# A helical minibinder for an Achromobacter DUF1488 protein

An arginine on a loop is the most distinctive residue of this site on the DUF1488 domain-containing protein from Achromobacter, placing a positive charge beside a largely nonpolar surface. The starting binder had 67 residues in three helices. All structures and effects described here came from computation, with nothing measured experimentally.

Target sequence: MNAWPRRDIDGFQVECQVVRLGDGVLAIEVAVCRTEGREDAPRRWSLPRFVTFADATIALRHAELVLSGIVSVDESTGEPRYGIL

Starting binder: DAEFERRILRLLALFREASGPDNPELALDMFISILESAARRASPSRRRVYERVIRRLVRELRRVRAR

In silico complex, binder last:
């Protein structure tokens, strides 16, 4: 199993994971934690719209693109912020 | 604003490539999701561009779904 796409943004590790919802349905979640922190668990964020996948390879390709669209992380909440650079 | 729109459309092309030719609905769903999120925090002028592109893509998505 391949490692998930990951980038350090604004002092956070941001990772876009493909998760199983059951019955062969896949989705993308964004896991955010501080790079230096000893956080118990990363905070998890869903995409702005509910989008699902049946194919893991396609889901992973999209996870990579979602990560590339994250331009900052909200310092107080850990919320990923999207933009076009 | 034309340059900004070109950058948006360039990223759309990457989502279309990632989805493959048999999954046009998926590319649109994913990309609209990203644009809607980006638009919420954009400047008024950039938000207008985002919203214009979103409207076009939502219409295209509806056409794809109607097939």
């Amino acid at each position: 199993m391949n490692a998930w796409p990951r980038r350090d943004i604004d002092g956070f590790q941001v990772e876009c994971q493909v998760v199983r919802l059951g019955d062969g349905v896949l989705a993308i979640e964004v896991a955010v934690c501080r790079t230096e922190g000893r956080e118990d668990a990363p905070r998890r964020w869903s995409l702005p719209r509910f989008v699902t996948f049946a194919d893991a390879t396609i889901a992973l390709r999209h996870a990579e693109l979602v990560l590339s669209g994250i331009v900052s992380v909200d310092e107080s909440t850990g919320e990923p912020r999207y933009g076009i650079l | 604003d034309a340059e900004f729109e070109r950058r948006i459309l360039r990223l759309l092309a990457l989502f279309r490539e990632a989805s493959g030719p048999d999954n046009p609905e998926l590319a649109l769903d994913m990309f609209i999701s990203i644009l809607e999120s980006a638009a919420r925090r954009a400047s008024p002028s950039r938000r207008r561009v985002y919203e214009r592109v979103i409207r076009r893509l939502v219409r295209e998505l509806r056409r794809v779904r109607a097939r």

Candidate 1. A18->H, in binder helix 1, ranked far lower than the starting design. The alanine had rested against target R61, whereas the histidine variant could not be placed reliably on the target. An imidazole ring may have been too bulky for a space that suited a methyl group.

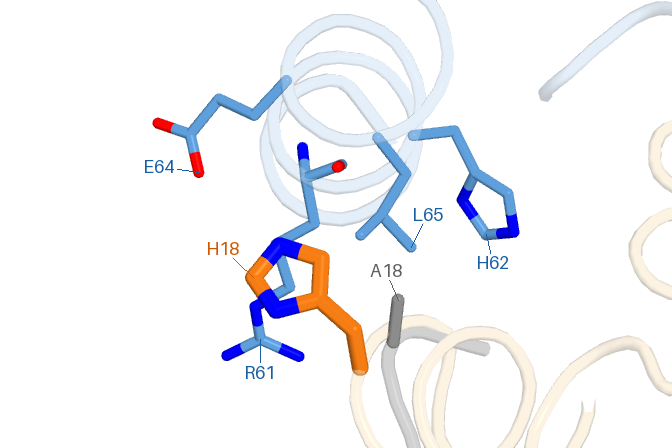
A18->H laid onto the earlier design's pose, with the old side chain in gray, the new one in orange and target R61, H62, E64 and L65 in blue. Each close-up shows one of several predicted models, with close polar atoms joined by dashes; a bond that most other predictions lack is treated as absent in the text.

Candidate 2. V58->E, in helix 3, ranked higher than the starting design and became the current lead. The valine had made no lasting contact, but the glutamate formed a salt bridge with target R49, which already paired with binder E36. Binder R65 also ceased to sit near that arginine, and binder A18 gained contact with target H62. A better balance of charge around target R49 probably explained the gain.

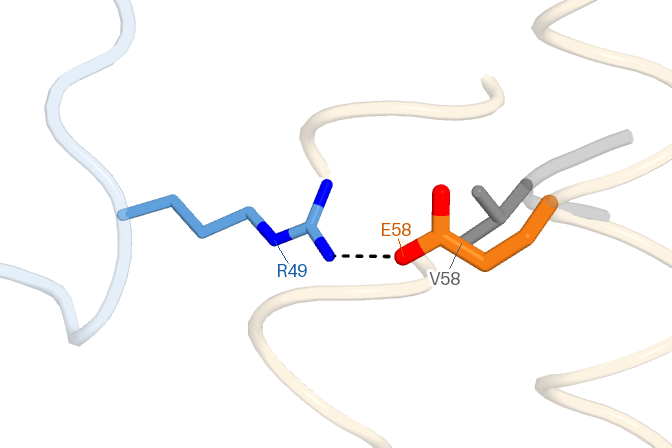
V58->E beside target R49.

Candidate 3. With F4->M and E58->L, predicted affinity was lower than for the current lead. In helix 1, F4 had lain against target I84, a contact that methionine did not maintain. Leucine at 58 gave up the salt bridge to target R49. Either loss could have mattered, and a new contact between binder L35 and target I84 did not compensate.

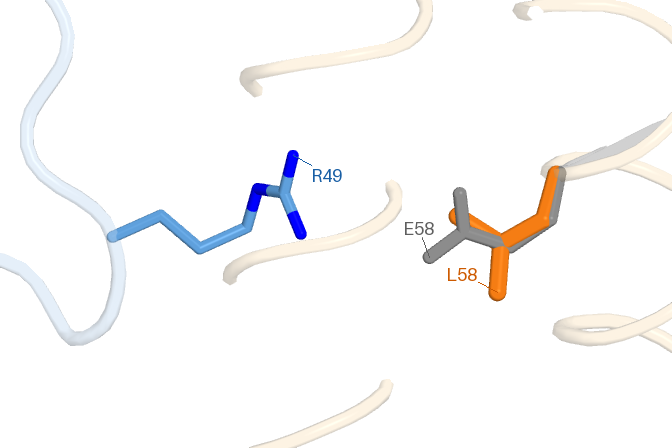
E58->L near target R49.

Candidate 4. L14->F and S37->A greatly improved the modelled interface, and both were carried forward. In helix 1, phenylalanine met target L65 as leucine had. In helix 2, alanine kept the serine's contact with target Y82 and also touched target P48. Elsewhere, binder L11 gained contact with target I84, and binder I34 with target V66. A broader ring and the removal of a hydroxyl plausibly suited these nonpolar neighbours, though the two contributions could not be separated.

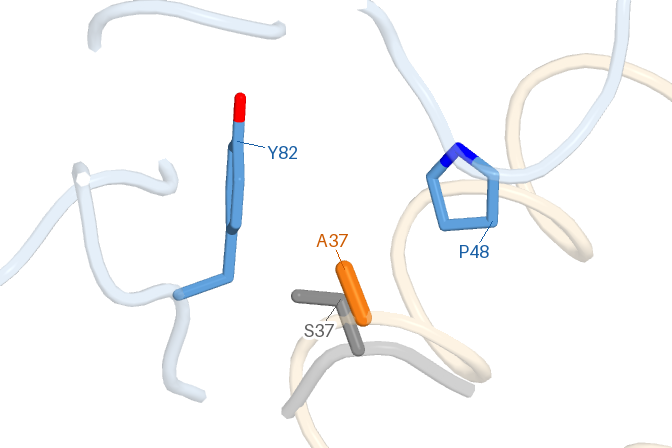
S37->A with target P48 and Y82.

Candidate 5. R7->K and S19->K, both in helix 1, were expected to reduce affinity sharply. R7 had leaned on target L85 and hydrogen-bonded to its backbone, while S19 had hydrogen-bonded to target H62. No dependable binding arrangement emerged for the variant. Lysine keeps arginine's charge without its hydrogen-bonding geometry, and it is much longer than serine, so either bond may have failed.

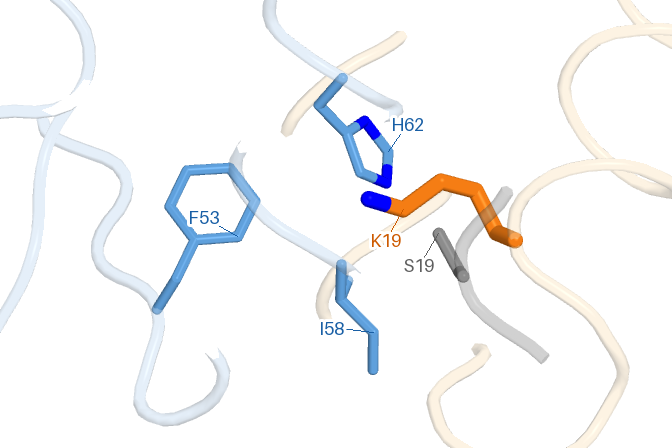
S19->K superimposed on the earlier design's pose, with target F53, I58 and H62.

Candidate 6. The modelled interface deteriorated badly with M30->L. From helix 2, methionine had reached target L47, V51, F53 and H62, whereas leucine met only H62 and V66. Binder L11, F14 and A18 in helix 1 also lost contacts. Since both side chains are hydrophobic, shape was the likely cause: a flexible, unbranched chain can extend where a branched one cannot.

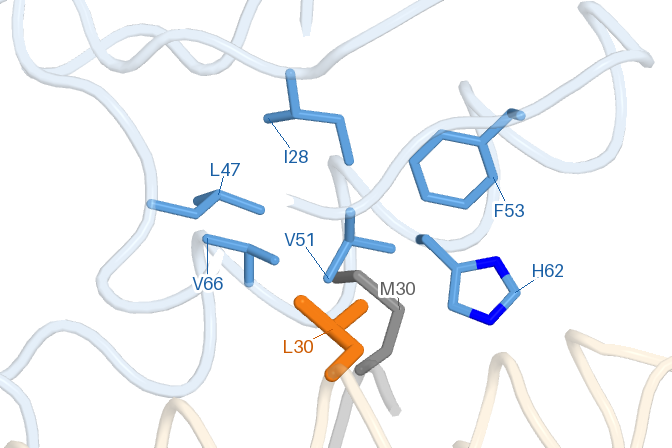
M30->L among target I28, L47, V51, F53, H62 and V66.

Candidate 7. N23->Y with M30->E ranked far below the current lead. N23, in a binder loop, had only grazed target I58, while M30 had occupied the pocket around target V51 and F53. The variant's position on the target was uncertain. Burying a carboxylate in that mostly nonpolar pocket would probably be costly, although the tyrosine may have contributed.

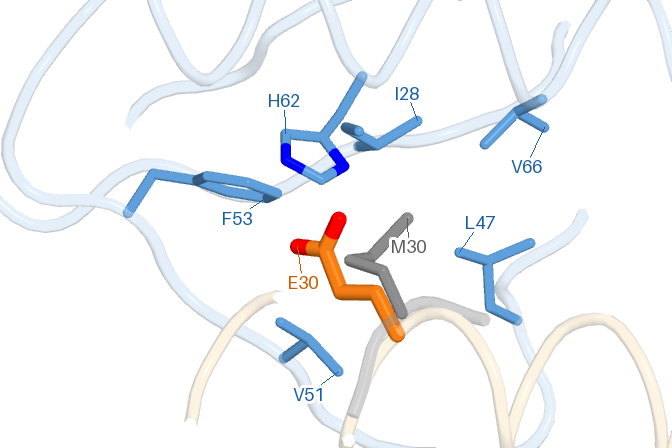
M30->E laid onto the earlier design's pose, with target L47, V51, F53 and H62.

Candidate 8. Predicted affinity was much lower with I34->R and R46->M. In helix 2, I34 had nestled against target V66 and Y82, and in helix 3, R46 had hydrogen-bonded to the backbone of target I84. No convincing complex was obtained. One mutation brought charge to a hydrophobic patch and the other removed a hydrogen-bond donor, so either could have been responsible.

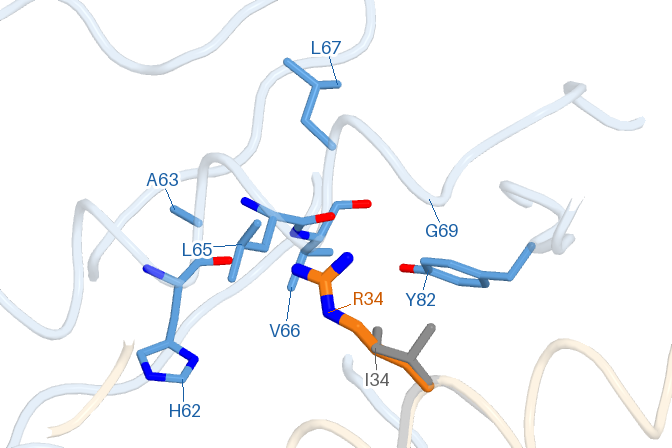
I34->R overlaid on the earlier design's pose, near target L65, V66, G69 and Y82.

Candidate 9. R7->V alone was expected to reduce affinity greatly. The variant had no reliable placement, and a valine side chain cannot reproduce the arginine's hydrogen bond to the backbone of target L85. This suggested that the position needed arginine's reach and polar tip, a reading consistent with the lysine in candidate 5.

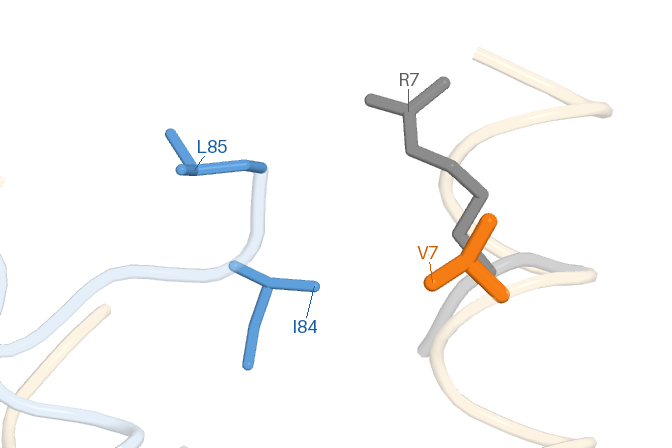
R7->V laid onto the earlier design's pose, beside target I84 and L85.

Candidate 10. S33->I and E58->G together ranked far lower. Both original residues had engaged target R49: S33, in helix 2, lay against it and hydrogen-bonded to its backbone, while E58 paired with its charge. Neither replacement could supply those polar interactions, and glycine may also have loosened helix 3. The modelled arrangement was too uncertain to show new contacts.

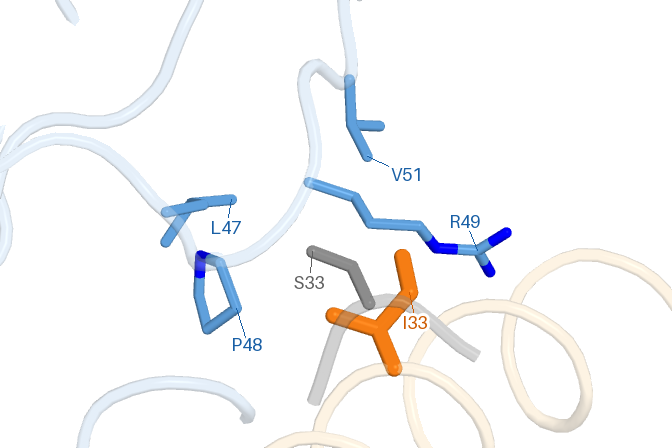
S33->I with target L47, P48, R49 and V51.

Candidate 11. With E36->A and E58->L, the modelled interface deteriorated severely. The glutamates, on helices 2 and 3, had each formed a salt bridge to target R49, and the variant found no well-defined position. Leaving that arginine without either acidic partner was the likely reason. Candidate 3, which lost E58 but kept E36, had suffered less.

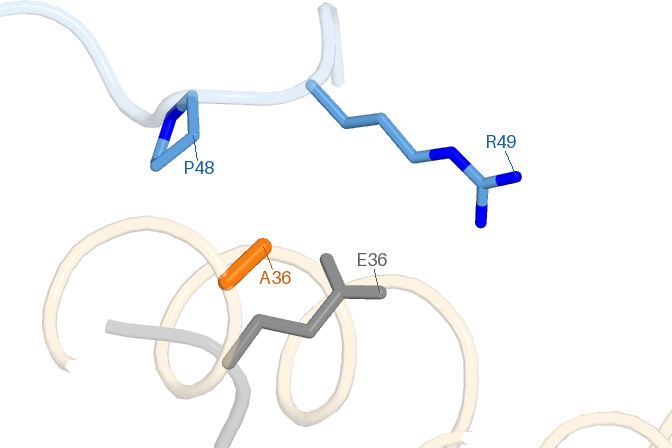
E36->A beside target P48 and R49.

Candidate 12. L26->V and R41->A, both in helix 2, lowered predicted affinity. Valine retained the leucine's contacts with target F53 and H62, and binder F15 gained one with target H62. Alanine at 41 removed a positive charge from beside target R81, but also gave up the packing against it. These mixed changes did not clearly explain the decline.

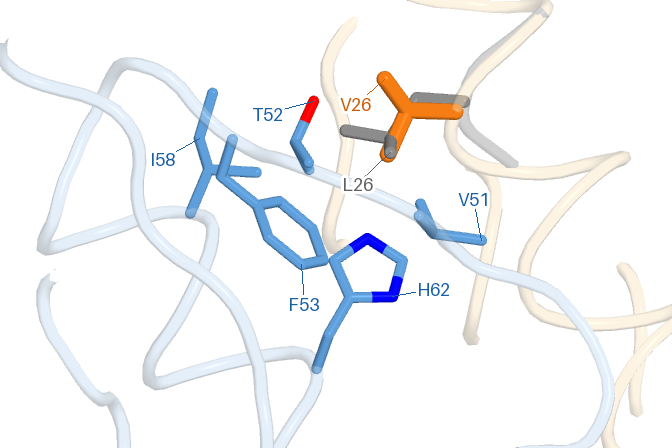
L26->V near target V51, T52, F53, I58 and H62.

Candidate 13. M30->W with I32->W ranked far lower. In helix 2, M30 had fitted among target L47, V51, F53 and H62, and I32 had touched target R49. The variant could not be positioned with confidence. Tryptophan may have overfilled the methionine's pocket, though its effect was not isolated from the change at 32.

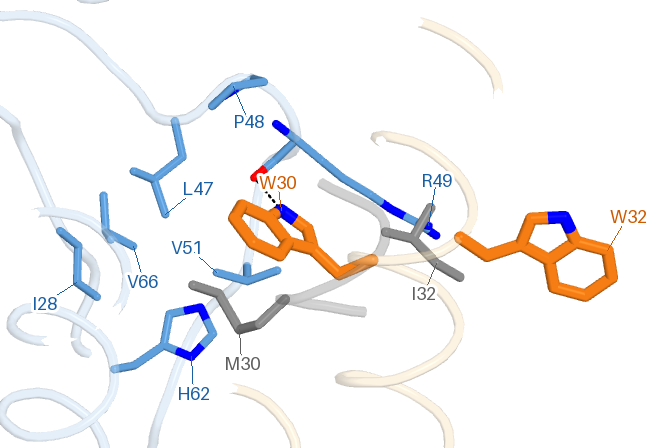
M30->W and I32->W with target L47, R49, V51 and H62.

Candidate 14. I34->F and R41->S were expected to enhance affinity, and this candidate became the current lead. Isoleucine had contacted target V66 and Y82, whereas phenylalanine spanned target G69, Y82 and I84. Serine only brushed target R81 and Y82, and no longer set a like charge beside that arginine. The ring may have used the room over the glycine, and reduced repulsion may have helped, but neither mutation was tested alone. The gain came although binder L26 lost contact with target H62, and binder M30 with target L47.

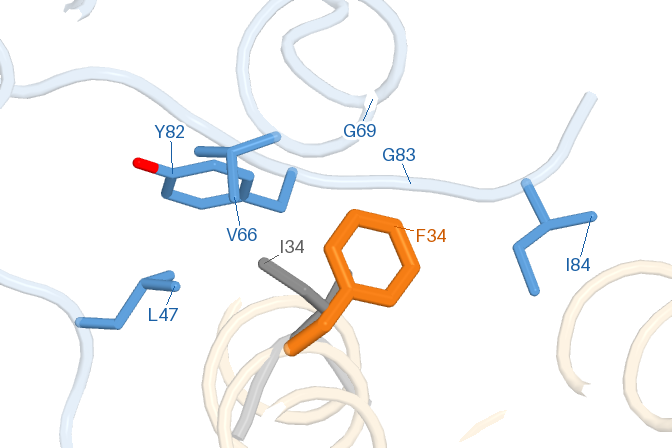
I34->F among target V66, G69, Y82 and I84.

Candidate 15. Predicted affinity fell steeply with L26->V and A37->M. Valine kept the contact with target F53 and added target H62, while methionine met target P48 and Y82 just as alanine had. Binder E36, however, stopped packing against target P48 and R49, even as binder F15 and M30 gained contacts. The larger residue at 37 may have displaced its neighbour, but L26->V had also appeared in the lower-ranked candidate 12.

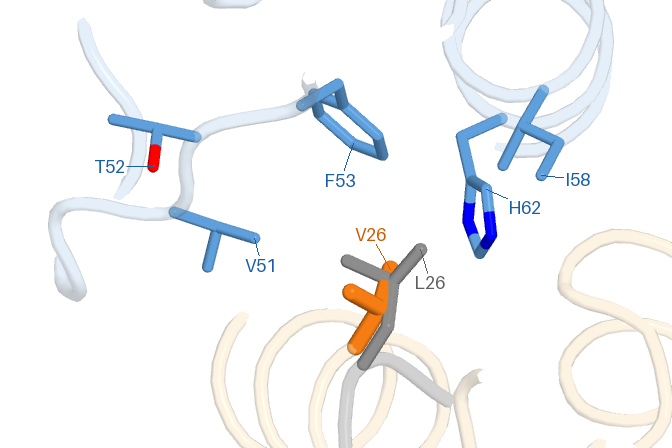
L26->V with target F53, I58 and H62.

Candidate 16. The modelled interface deteriorated with I32->W and R40->G, both in helix 2. Tryptophan touched target R49 as isoleucine had, but glycine lost the arginine's contact with target P48. Binder E36 lost its salt bridge to target R49, and binder F4 and F34 parted from target I84. Added bulk or a more flexible helix could have caused these shifts.

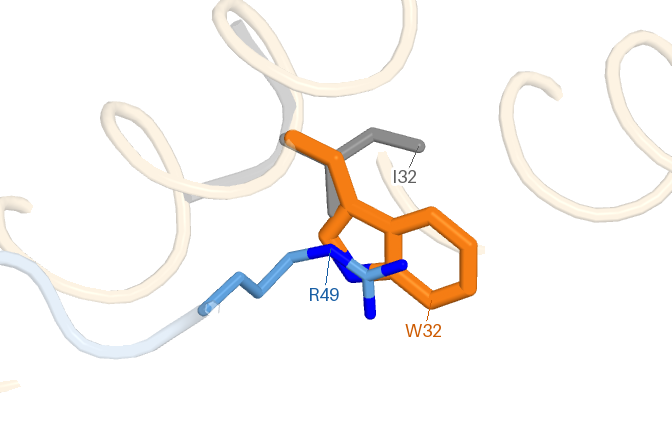
I32->W beside target R49.

Candidate 17. F15->L and F34->L ranked far below the current lead. Position 15, in helix 1, still contacted target L65. Leucine at 34 kept target Y82 but exchanged target G69 and I84 for V66. Binder R7 and R46 also lost their hydrogen bonds to the backbone of target L85 and I84, respectively. One or both aromatic rings may have helped align the binder with the target's C-terminal end.

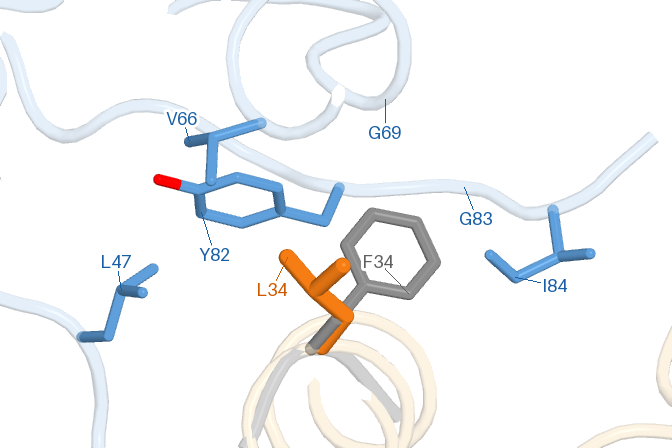
F34->L among target V66, G69, Y82 and I84.

Candidate 18. S41->T left predicted affinity essentially unchanged, so the current lead kept its serine. Serine had only skimmed target R81 and Y82, while threonine settled against target R81. The extra methyl group apparently added little at this edge of the interface.

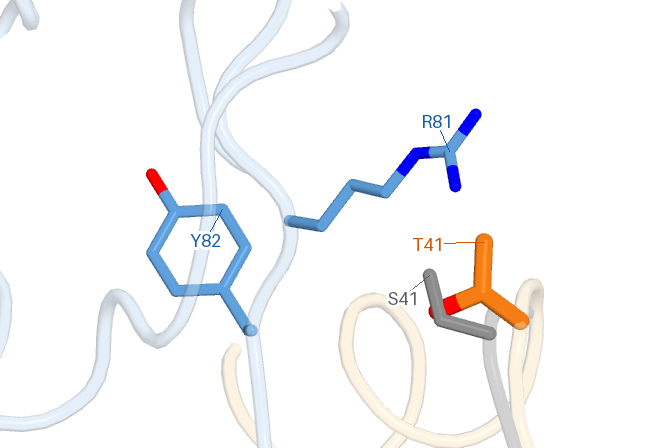
S41->T with target R81 and Y82.

Candidate 14 was the best design overall and ranked far higher than the start. It carried L14->F, I34->F, S37->A, R41->S and V58->E.

Final binder: DAEFERRILRLLAFFREASGPDNPELALDMFISFLEAAARSASPSRRRVYERVIRRLERELRRVRAR

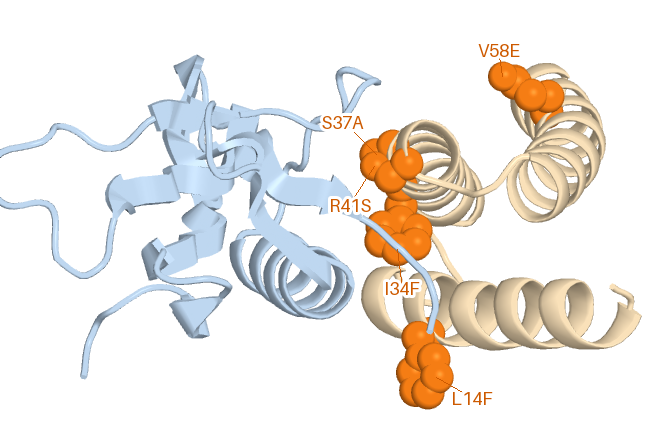
The whole final complex, with the target in pale blue, the binder in pale orange and side chains that differ from the start as orange spheres.

The predictions favored a closely fitted nonpolar centre on binder helix 2. Methionine at 30 suited the pocket formed by target V51, F53 and H62, where even leucine was a poor substitute. Phenylalanine at 34 and alanine at 37 were favored against target Y82, leucine at 26 against target F53, and phenylalanines at 14 and 15 in helix 1 against target L65, although all these preferences came from paired mutations.

Around that centre, the predictions favored specific polar partners. Target R49 was best served by glutamates at binder positions 36 and 58, with binder S33 bonding to its backbone. Binder R7, R46 and Y50 hydrogen-bonded to the backbone at the target's C-terminal end, while binder F4, I8 and L11 covered target I84. Small residues at 18 and 19 sat well beside target H62, and serine or threonine served equally at 41. The changes to avoid, by the same predictions, were extra bulk at binder positions 18, 19, 30 or 37, charge at 30 or 34, and loss of R7 or the acidic partners of target R49.